# Side chains at the interface of a minibinder and a ketoacyl synthase domain protein

The target was a beta-ketoacyl synthase N-terminal domain-containing protein from Pseudomonas.

Target sequence: MKILDRAHASNFTYNDLDEGLRKGLKSADPSVYSVLSSVSELYLKYRERLDPVRAQVGFIYYGNAYPKTTTDRIVEGLASKDRVSPSDFINANAGAATSICCTRYGFQGPTLVLTMPGRDVQAIARGLADYWLATGQADYLFLVEAQTDSVEVLQVSTELLQRASAHFH

Starting minibinder: GLKAVDEHAEEYLEIAKKFLSLPVEDAVEYLDEVKKELSEEVGEKVSVSIFIRDLDDDKKLIGFGFQAGNNFYYAIAIKS

Backbone model:
């Protein structure tokens, strides 16, 4: 696979988003702002290549960026009541950032969300991205890494990927 | 609409535990296989989510979910 470009966003808030991106996101999970900003930057730059093949644009989100409050509620609820609300699980796991980006830009290729620690998660995510590009399940893929650093600052690194042979036209 | 906790919770949690036990190359192939098998079962494209957080005392919060259309199926537990 070939990396076409990269974007980065760090700890964005609702007010850090470009005004045209904000609609409907006032109460979104904090990771949404940084992810959407970095994906939007790459989408706008490459839209002439992406728009004809939206059905074949994949999306992988991975990293250890946990919504702290939601995760703490899940742990407490399991310990005290042996239950978890669907909205808490979705906010912690279902990749709200992934869903918002794919819905907004019409990406219908394969998707994966791996919210977990460990250095092997990047290798797994890159391996699956390469496999999906190589087998034609995707023409392009957004690979999003979301990590919280040692001072709890969210760092989002987004790569736009292409199958290496596809750049020959 | 969104779906609550699925009665197949043990099966979903076993998927996440197996994923955690595999070396990188096998884990890649396994995730693609799981996606295809679930998609075949529900008759739609699926989006897979795995959530793992290390907790105190060598415990883990382990979650598995997938979305098919407007339905989301999931299981989550604390494991040692």
């Amino acid at each position: 696979m070939k990396i076409l470009d990269r974007a980065h966003a760090s700890n964005f808030t609702y007010n850090d988003l470009d005004e045209g991106l904000r609609k409907g996101l006032k109460s979104a999970d904090p990771s949404v702002y940084s992810v959407l900003s970095s994906v939007s930057e790459l989408y706008l730059k490459y839209r002439e290549r992406l728009d004809p093949v939206r059905a074949q644009v994949g999306f992988i989100y991975y990293g250890n960026a946990y919504p702290k409050t939601t995760t703490d509620r899940i742990v407490e609820g399991l310990a005290s009541k042996d239950r978890v609300s669907p909205s808490d699980f979705i906010n912690a796991n279902a990749g709200a950032a992934t869903s918002i980006c794919c819905t907004r830009y019409g990406f219908q290729g394969p998707t994966l969300v791996l919210t977990m620690p460990g250095r092997d998660v990047q290798a797994i995510a890159r391996g699956l991205a390469d496999y999906w590009l190589a087998t034609g399940q995707a023409d392009y893929l957004f690979l999003v890494e979301a990590q919280t650093d040692s001072v709890e600052v969210l760092q989002v690194s987004t790569e736009l990927l292409q199958r290496a042979s596809a750049h020959f036209h | 609409g969104l779906k609550a906790v699925d009665e197949h919770a043990e099966e979903y949690l076993e998927i996440a535990k197996k994923f955690l036990s595999l070396p990188v190359e096998d884990a890649v192939e396994y995730l693609d296989e799981v996606k295809k098998e679930l998609s075949e079962e529900v008759g739609e494209k699926v989006s897979v989510s795995i959530f793992i957080r290390d907790l105190d005392d060598d415990k883990k919060l382990i979650g598995f979910g997938f979305q098919a259309g407007n339905n989301f199926y999931y299981a989550i537990a604390i494991k040692s």

All structures and outcomes here were predicted computationally, and none was tested by experiment.

## The binder's first and third strands

The first mutant had tryptophan in place of Arg53, on the binder's first strand, and isoleucine in place of Tyr74, on its third. It scored far below the starting design. Arg53 had rested against the target's Tyr66; tryptophan also reached Thr71 and Ala94 and hydrogen-bonded to Thr115. Isoleucine kept the target's Phe89 but lost tyrosine's contact with Pro86 and its hydrogen bond to the Val84 backbone. The binder shifted as a whole, and neither swap could be blamed alone.

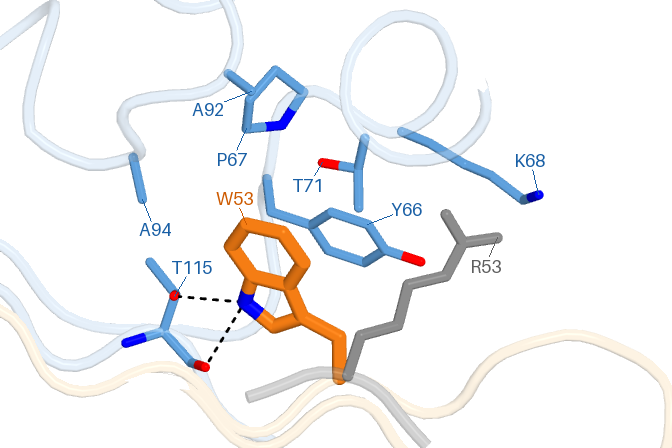
Tryptophan (orange) in place of Arg53 (gray), with target residues including Tyr66, Thr71 and Thr115 in blue. Dashes in these pictures mark polar contacts in a single prediction; a bond that most other predictions lack is treated as absent in the text.

Histidine in place of Ser47 and serine in place of Phe51, both on the first strand, were together predicted to be very damaging. Histidine preserved a hydrogen bond to the target's Thr111. Phe51 had lain against the target's Tyr66, Ala92, Asn93 and Thr115, whereas serine only grazed Thr115. Emptying that space was the likelier cause.

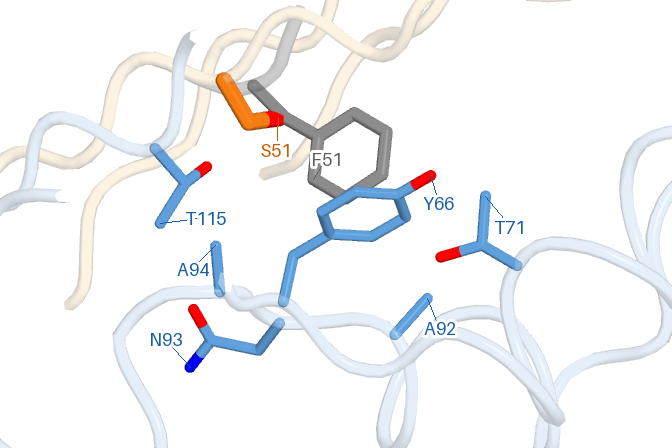
Serine in place of Phe51, near the target's Tyr66, Ala92, Asn93 and Thr115.

Serine in place of Ile52, on the same strand, was predicted to destabilize the complex severely. Isoleucine had paired its backbone with the target's Thr115 and packed against Met116. With serine, the binder could not be placed reliably. Branched hydrophobic residues favor strands and shield backbone hydrogen bonds from water, so this one probably anchored the pairing.

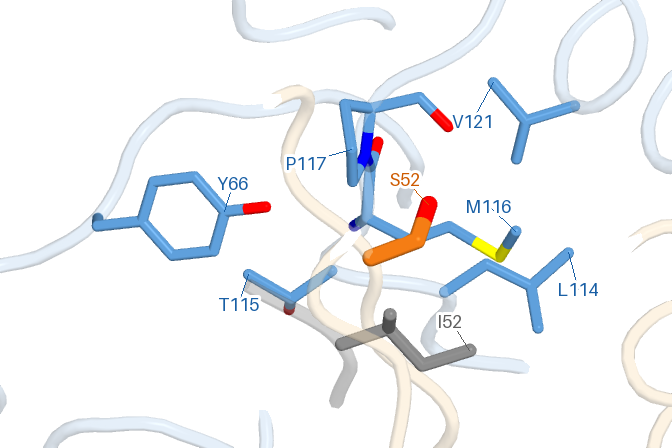
Serine in place of Ile52, overlaid on the earlier design's pose beside the target's Thr115, Met116 and Pro117.

## The second helix and the face of the sheet

With glutamate in place of Lys35, on the binder's second helix, the predicted effect was positive. Both side chains lay against the target's Trp132, and lysine's hydrogen bond to Gln137 disappeared. The contacts did not explain the gain, but this mutant became the best design so far.

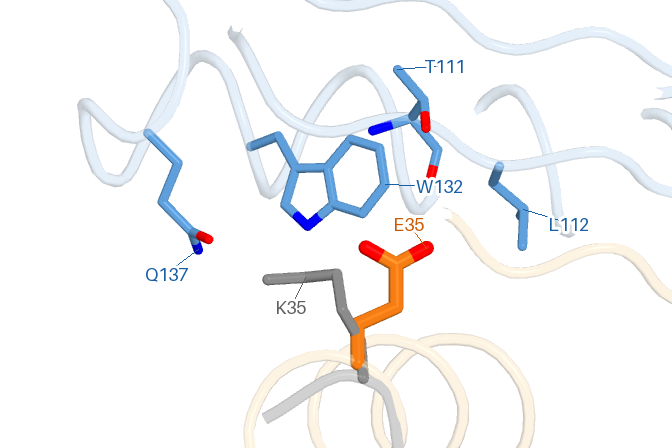
Glutamate in place of Lys35, near the target's Trp132 and Gln137.

Another mutant combined lysine in place of Ala27, on the second helix, leucine in place of Phe51 and glutamine in place of Tyr74. It was predicted to strengthen binding. Lysine touched the target's Ile124, as alanine had. In the preceding model, Phe51 had packed only against the target's Thr115 and Tyr74 only against Phe89. Leucine now also reached Tyr66 and Ala92, while glutamine added a hydrogen bond to the Phe89 backbone. The binder's Arg53 and Leu61 gained contacts with the target's Thr71 too. A closer fit of the sheet was a plausible reason, though no swap was isolated. All three were carried forward.

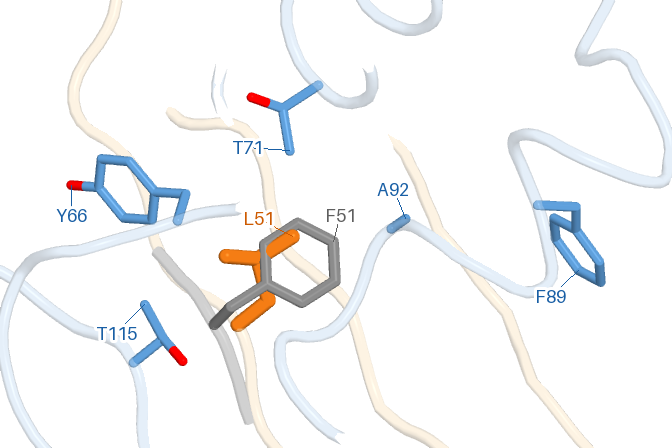
Leucine in place of Phe51, near the target's Tyr66, Ala92 and Thr115.

Tyrosine in place of Phe72, on the third strand, was predicted to be tolerated, scoring about level with the best design so far. Phenylalanine had packed against the target's Ile90 and Asn93, while tyrosine merely brushed Asn93. That packing seemed dispensable, and Phe72 stayed.

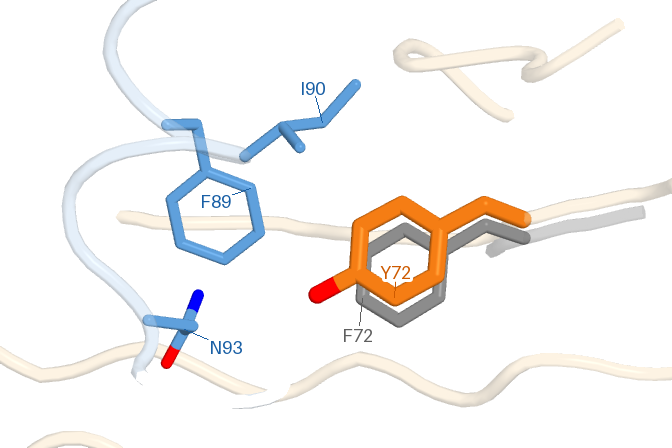
Tyrosine in place of Phe72, near the target's Phe89, Ile90 and Asn93.

Tyrosine in place of Lys3, in the binder's opening loop, and phenylalanine in place of Asp32, on the second helix, had a strongly negative predicted effect. Neither residue at position 3 made lasting contact with the target. Asp32 had touched the target's Tyr131 and hydrogen-bonded to Trp132. Phenylalanine lay against Leu128 and Trp132 but could not form that bond, a possible reason for the decline.

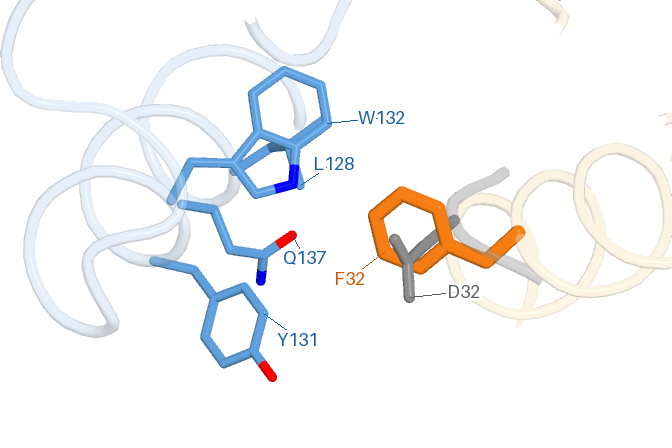
Phenylalanine in place of Asp32, near the target's Leu128, Tyr131 and Trp132.

## The second strand and other hydrophobic contacts

A mutant with glutamate in place of Leu61 and leucine in place of Gln67, both on the second strand, scored far below the best design so far. Position 67 only skimmed the target's Ser99 either way. Leu61 had covered Thr71 and Val75 on a target helix; glutamate kept just Val75, and the binder's Arg53, Ile76 and Ile78 also lost contacts. A charge probably suited this largely nonpolar patch poorly.

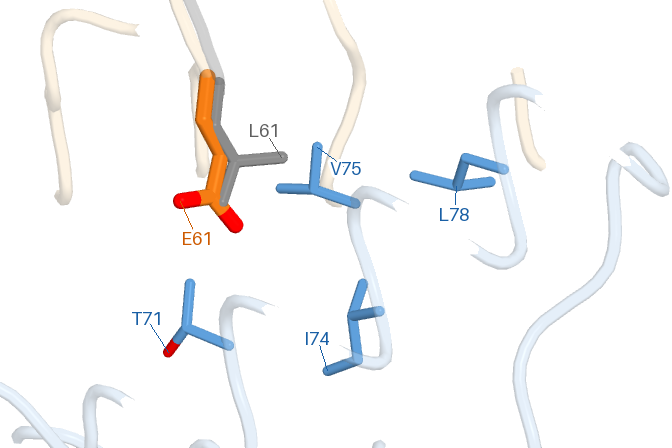
Glutamate in place of Leu61, near the target's Thr71, Ile74, Val75 and Leu78.

Tryptophan in place of Arg53, paired with methionine in place of Leu61, was predicted to weaken binding greatly. Arginine, although close to the target's like-charged Lys68, had hydrogen-bonded to Thr71 and formed a salt bridge with Asp72. Tryptophan gave up both bonds and lay against Asn64, Tyr66, Met116 and Pro117. Methionine traded the target's Val75 for Tyr66. The added packing apparently did not make up for the losses.

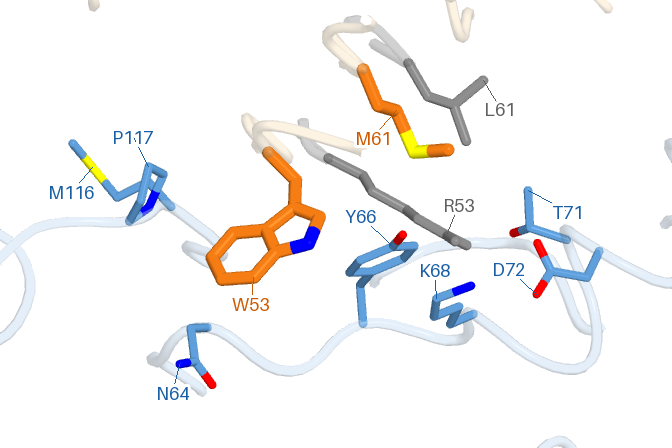
Tryptophan in place of Arg53 and methionine in place of Leu61, near the target's Tyr66, Thr71, Asp72 and Met116.

Phenylalanine in place of Asp32 and isoleucine in place of Gln74 were predicted to be highly damaging together. Phenylalanine still touched the target's Tyr131 but lost the hydrogen bond to Trp132. Isoleucine met the target's Pro86 and Phe89 but lost the bond to the Phe89 backbone. Each swap had now appeared in two poor mutants, suggesting that these sites preferred hydrogen-bonding side chains, though neither was tried alone.

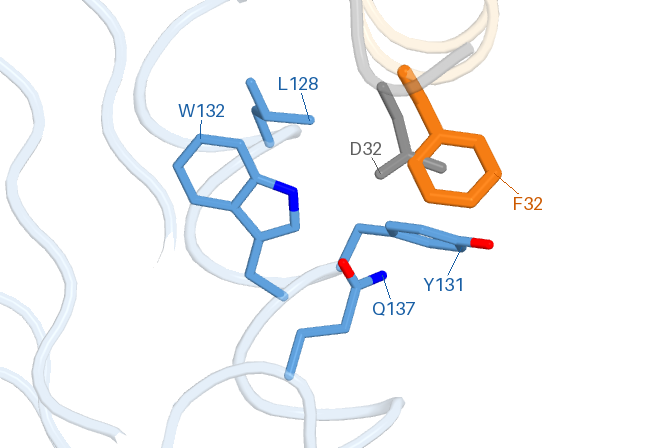
Phenylalanine in place of Asp32, beside the target's Leu128, Tyr131, Trp132 and Gln137.

Methionine in place of Ile50, glutamine in place of Leu61 and proline in place of Ile78, one on each strand, were predicted to destabilize the complex markedly. Methionine preserved backbone pairing with the target's Val113 and Thr115 and packing against Leu114. Glutamine left the target's Thr71 and hardly reached Val75, and proline lost isoleucine's contacts with Val75 and Leu78. Reduced cover of that helix was a likely cause, and proline, lacking a backbone NH, may also have disturbed the strand.

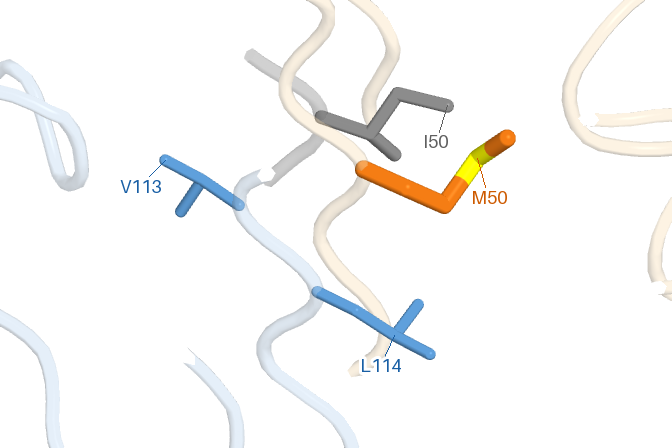
Methionine in place of Ile50, beside the target's Val113 and Leu114.

With isoleucine in place of Leu51 and leucine in place of Ala77, on the third strand, the predicted effect was sharply negative. Position 77 lost only a faint contact with the target's Leu78. Isoleucine lost the target's Tyr66 and Ala92 and scarcely met Thr115, while the binder's Leu61 came away from Thr71 and Val75. Isoleucine branches closer to the backbone than leucine does, so shape may have mattered as much as hydrophobicity.

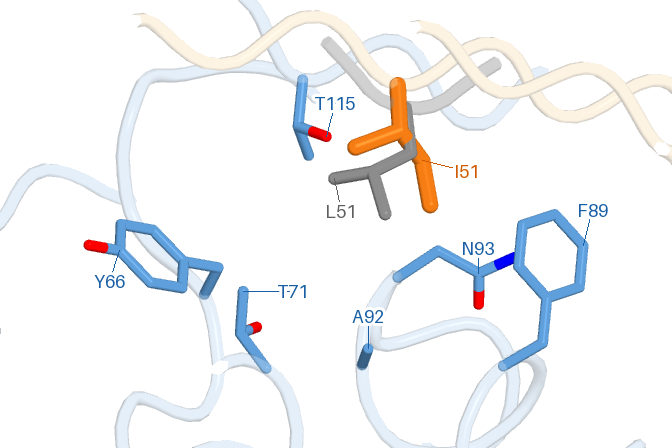
Isoleucine in place of Leu51, near the target's Tyr66, Ala92 and Thr115.

Alanine in place of Lys60 and isoleucine in place of Gly63, both on the second strand, were predicted to be advantageous. Position 60 had no stable target contact before or after, and isoleucine added only light contact with the target's Thr71 and Ala92. Elsewhere, the binder's Ala4 met Phe89 and its Asp32 hydrogen-bonded to Gln137. Replacing flexible glycine may have stiffened the sheet. Both swaps joined the best design so far.

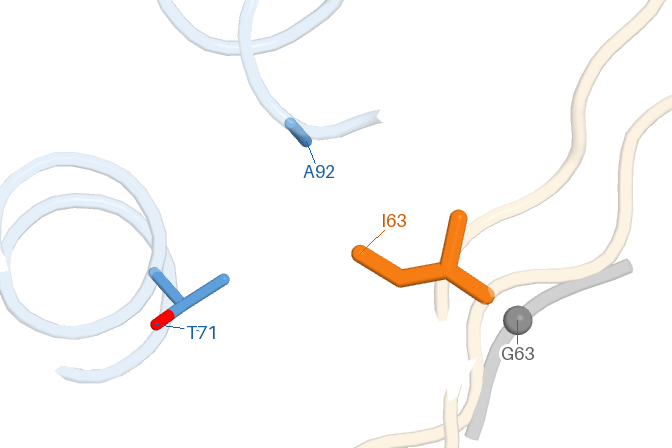
Isoleucine in place of Gly63, near the target's Thr71 and Ala92.

## Beside the target's Trp132 and Phe89

Asparagine in place of Glu35 was predicted to be neutral. Glutamate had packed against the target's Trp132, while the shorter asparagine only grazed it and Thr111. Neither the negative charge nor the close packing appeared essential, and Glu35 was retained.

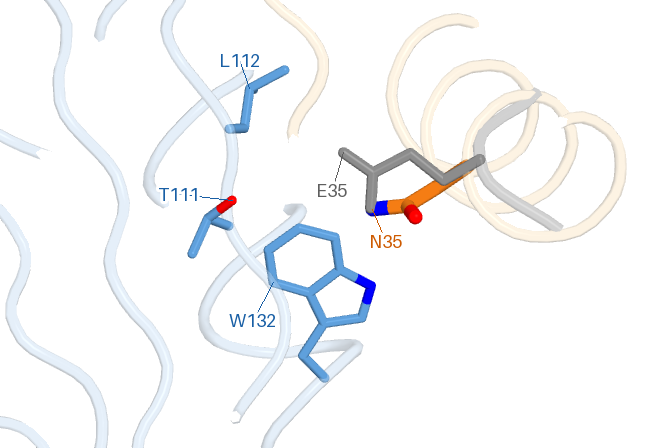
Asparagine in place of Glu35, near the target's Thr111 and Trp132.

Lysine in place of Ile76 and leucine in place of Ile78, on the third strand, scored below the best design so far. Position 76 still met the target's Ile74 and Phe89, and position 78 still met Val75 and Leu78, so the contacts offered no explanation. A charge among nonpolar groups, or the loss of strand-favoring isoleucines, may have been costly.

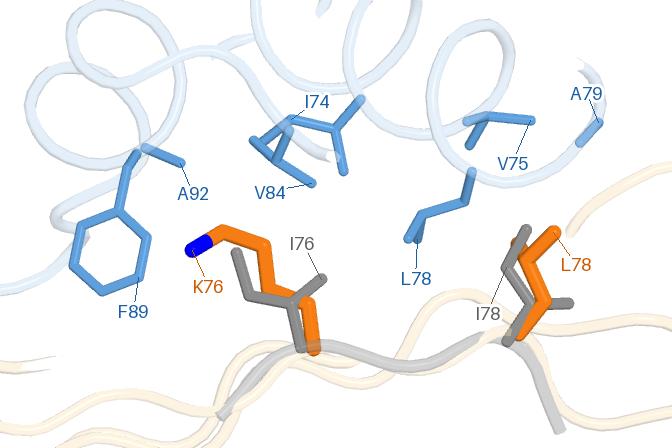
Lysine in place of Ile76 and leucine in place of Ile78, near the target's Ile74, Val75, Leu78 and Phe89.

Valine in place of Ala16, phenylalanine in place of Glu35 and aspartate in place of Asn70 were predicted to be tolerated, with no clear change. Positions 16, on the first helix, and 70, in a loop, stayed clear of the target. Phenylalanine kept the target's Trp132 and added Thr111 and Leu112, but the binder's Leu31 lost Leu112, and Lys45 and Ser47 lost hydrogen bonds. Gains and losses may have cancelled, and the swaps were not kept.

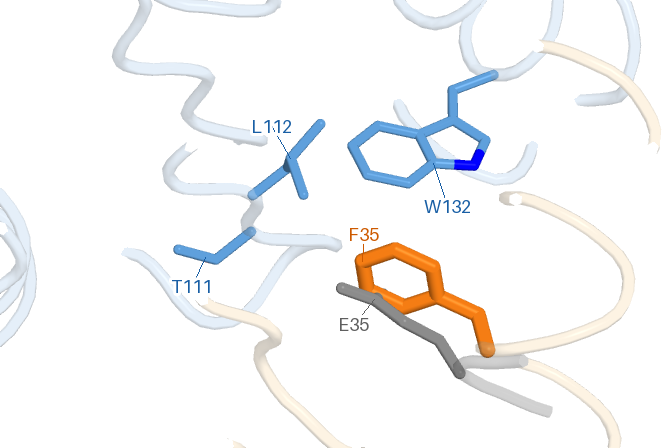
Phenylalanine in place of Glu35, near the target's Thr111, Leu112 and Trp132.

## The interface as a whole

The best design overall carried Lys27, Glu35, Leu51, Ala60, Ile63 and Gln74. It scored far above the starting design, with a confidently predicted interface.

Its sequence: GLKAVDEHAEEYLEIAKKFLSLPVEDKVEYLDEVEKELSEEVGEKVSVSILIRDLDDDKALIIFGFQAGNNFYQAIAIKS

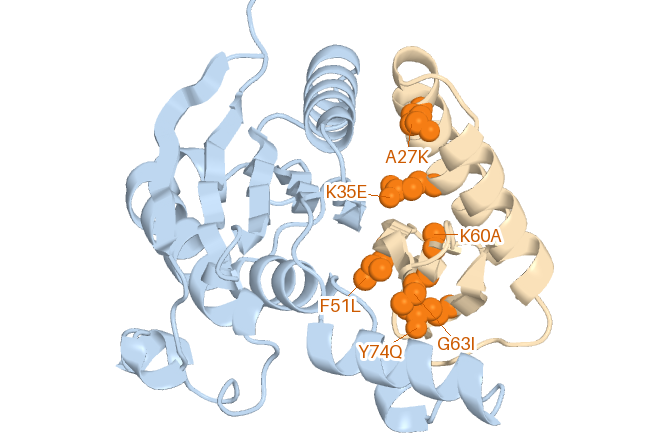
The final complex, with the target pale blue, the binder pale orange and side chains that differ from the start as orange spheres.

The predictions favored a binder strand whose residues 48, 50 and 52 paired their backbones with the target's Val113 and Thr115. The clearest requirement was hydrophobic bulk at position 52, beside the target's Met116, since serine there was very damaging on its own.

The other preferences came from combined swaps and were less certain. The models favored leucine at binder position 51, against the target's Tyr66 and Thr115, and Leu61, Ile76 and Ile78 over the target helix from Thr71 to Leu78. They favored polar partners nearby: Arg53 for the target's Thr71 and Asp72, Gln74 for its Phe89 backbone, and Asp32 for its Trp132 and Gln137. Binder position 35 accepted varied side chains, though glutamate outscored lysine, and position 72 accepted tyrosine as well as phenylalanine.

The predictions argued against serine or isoleucine at binder position 51, charge or proline facing that target helix, and bulky nonpolar groups in place of the hydrogen-bonding residues at 32, 53 and 74.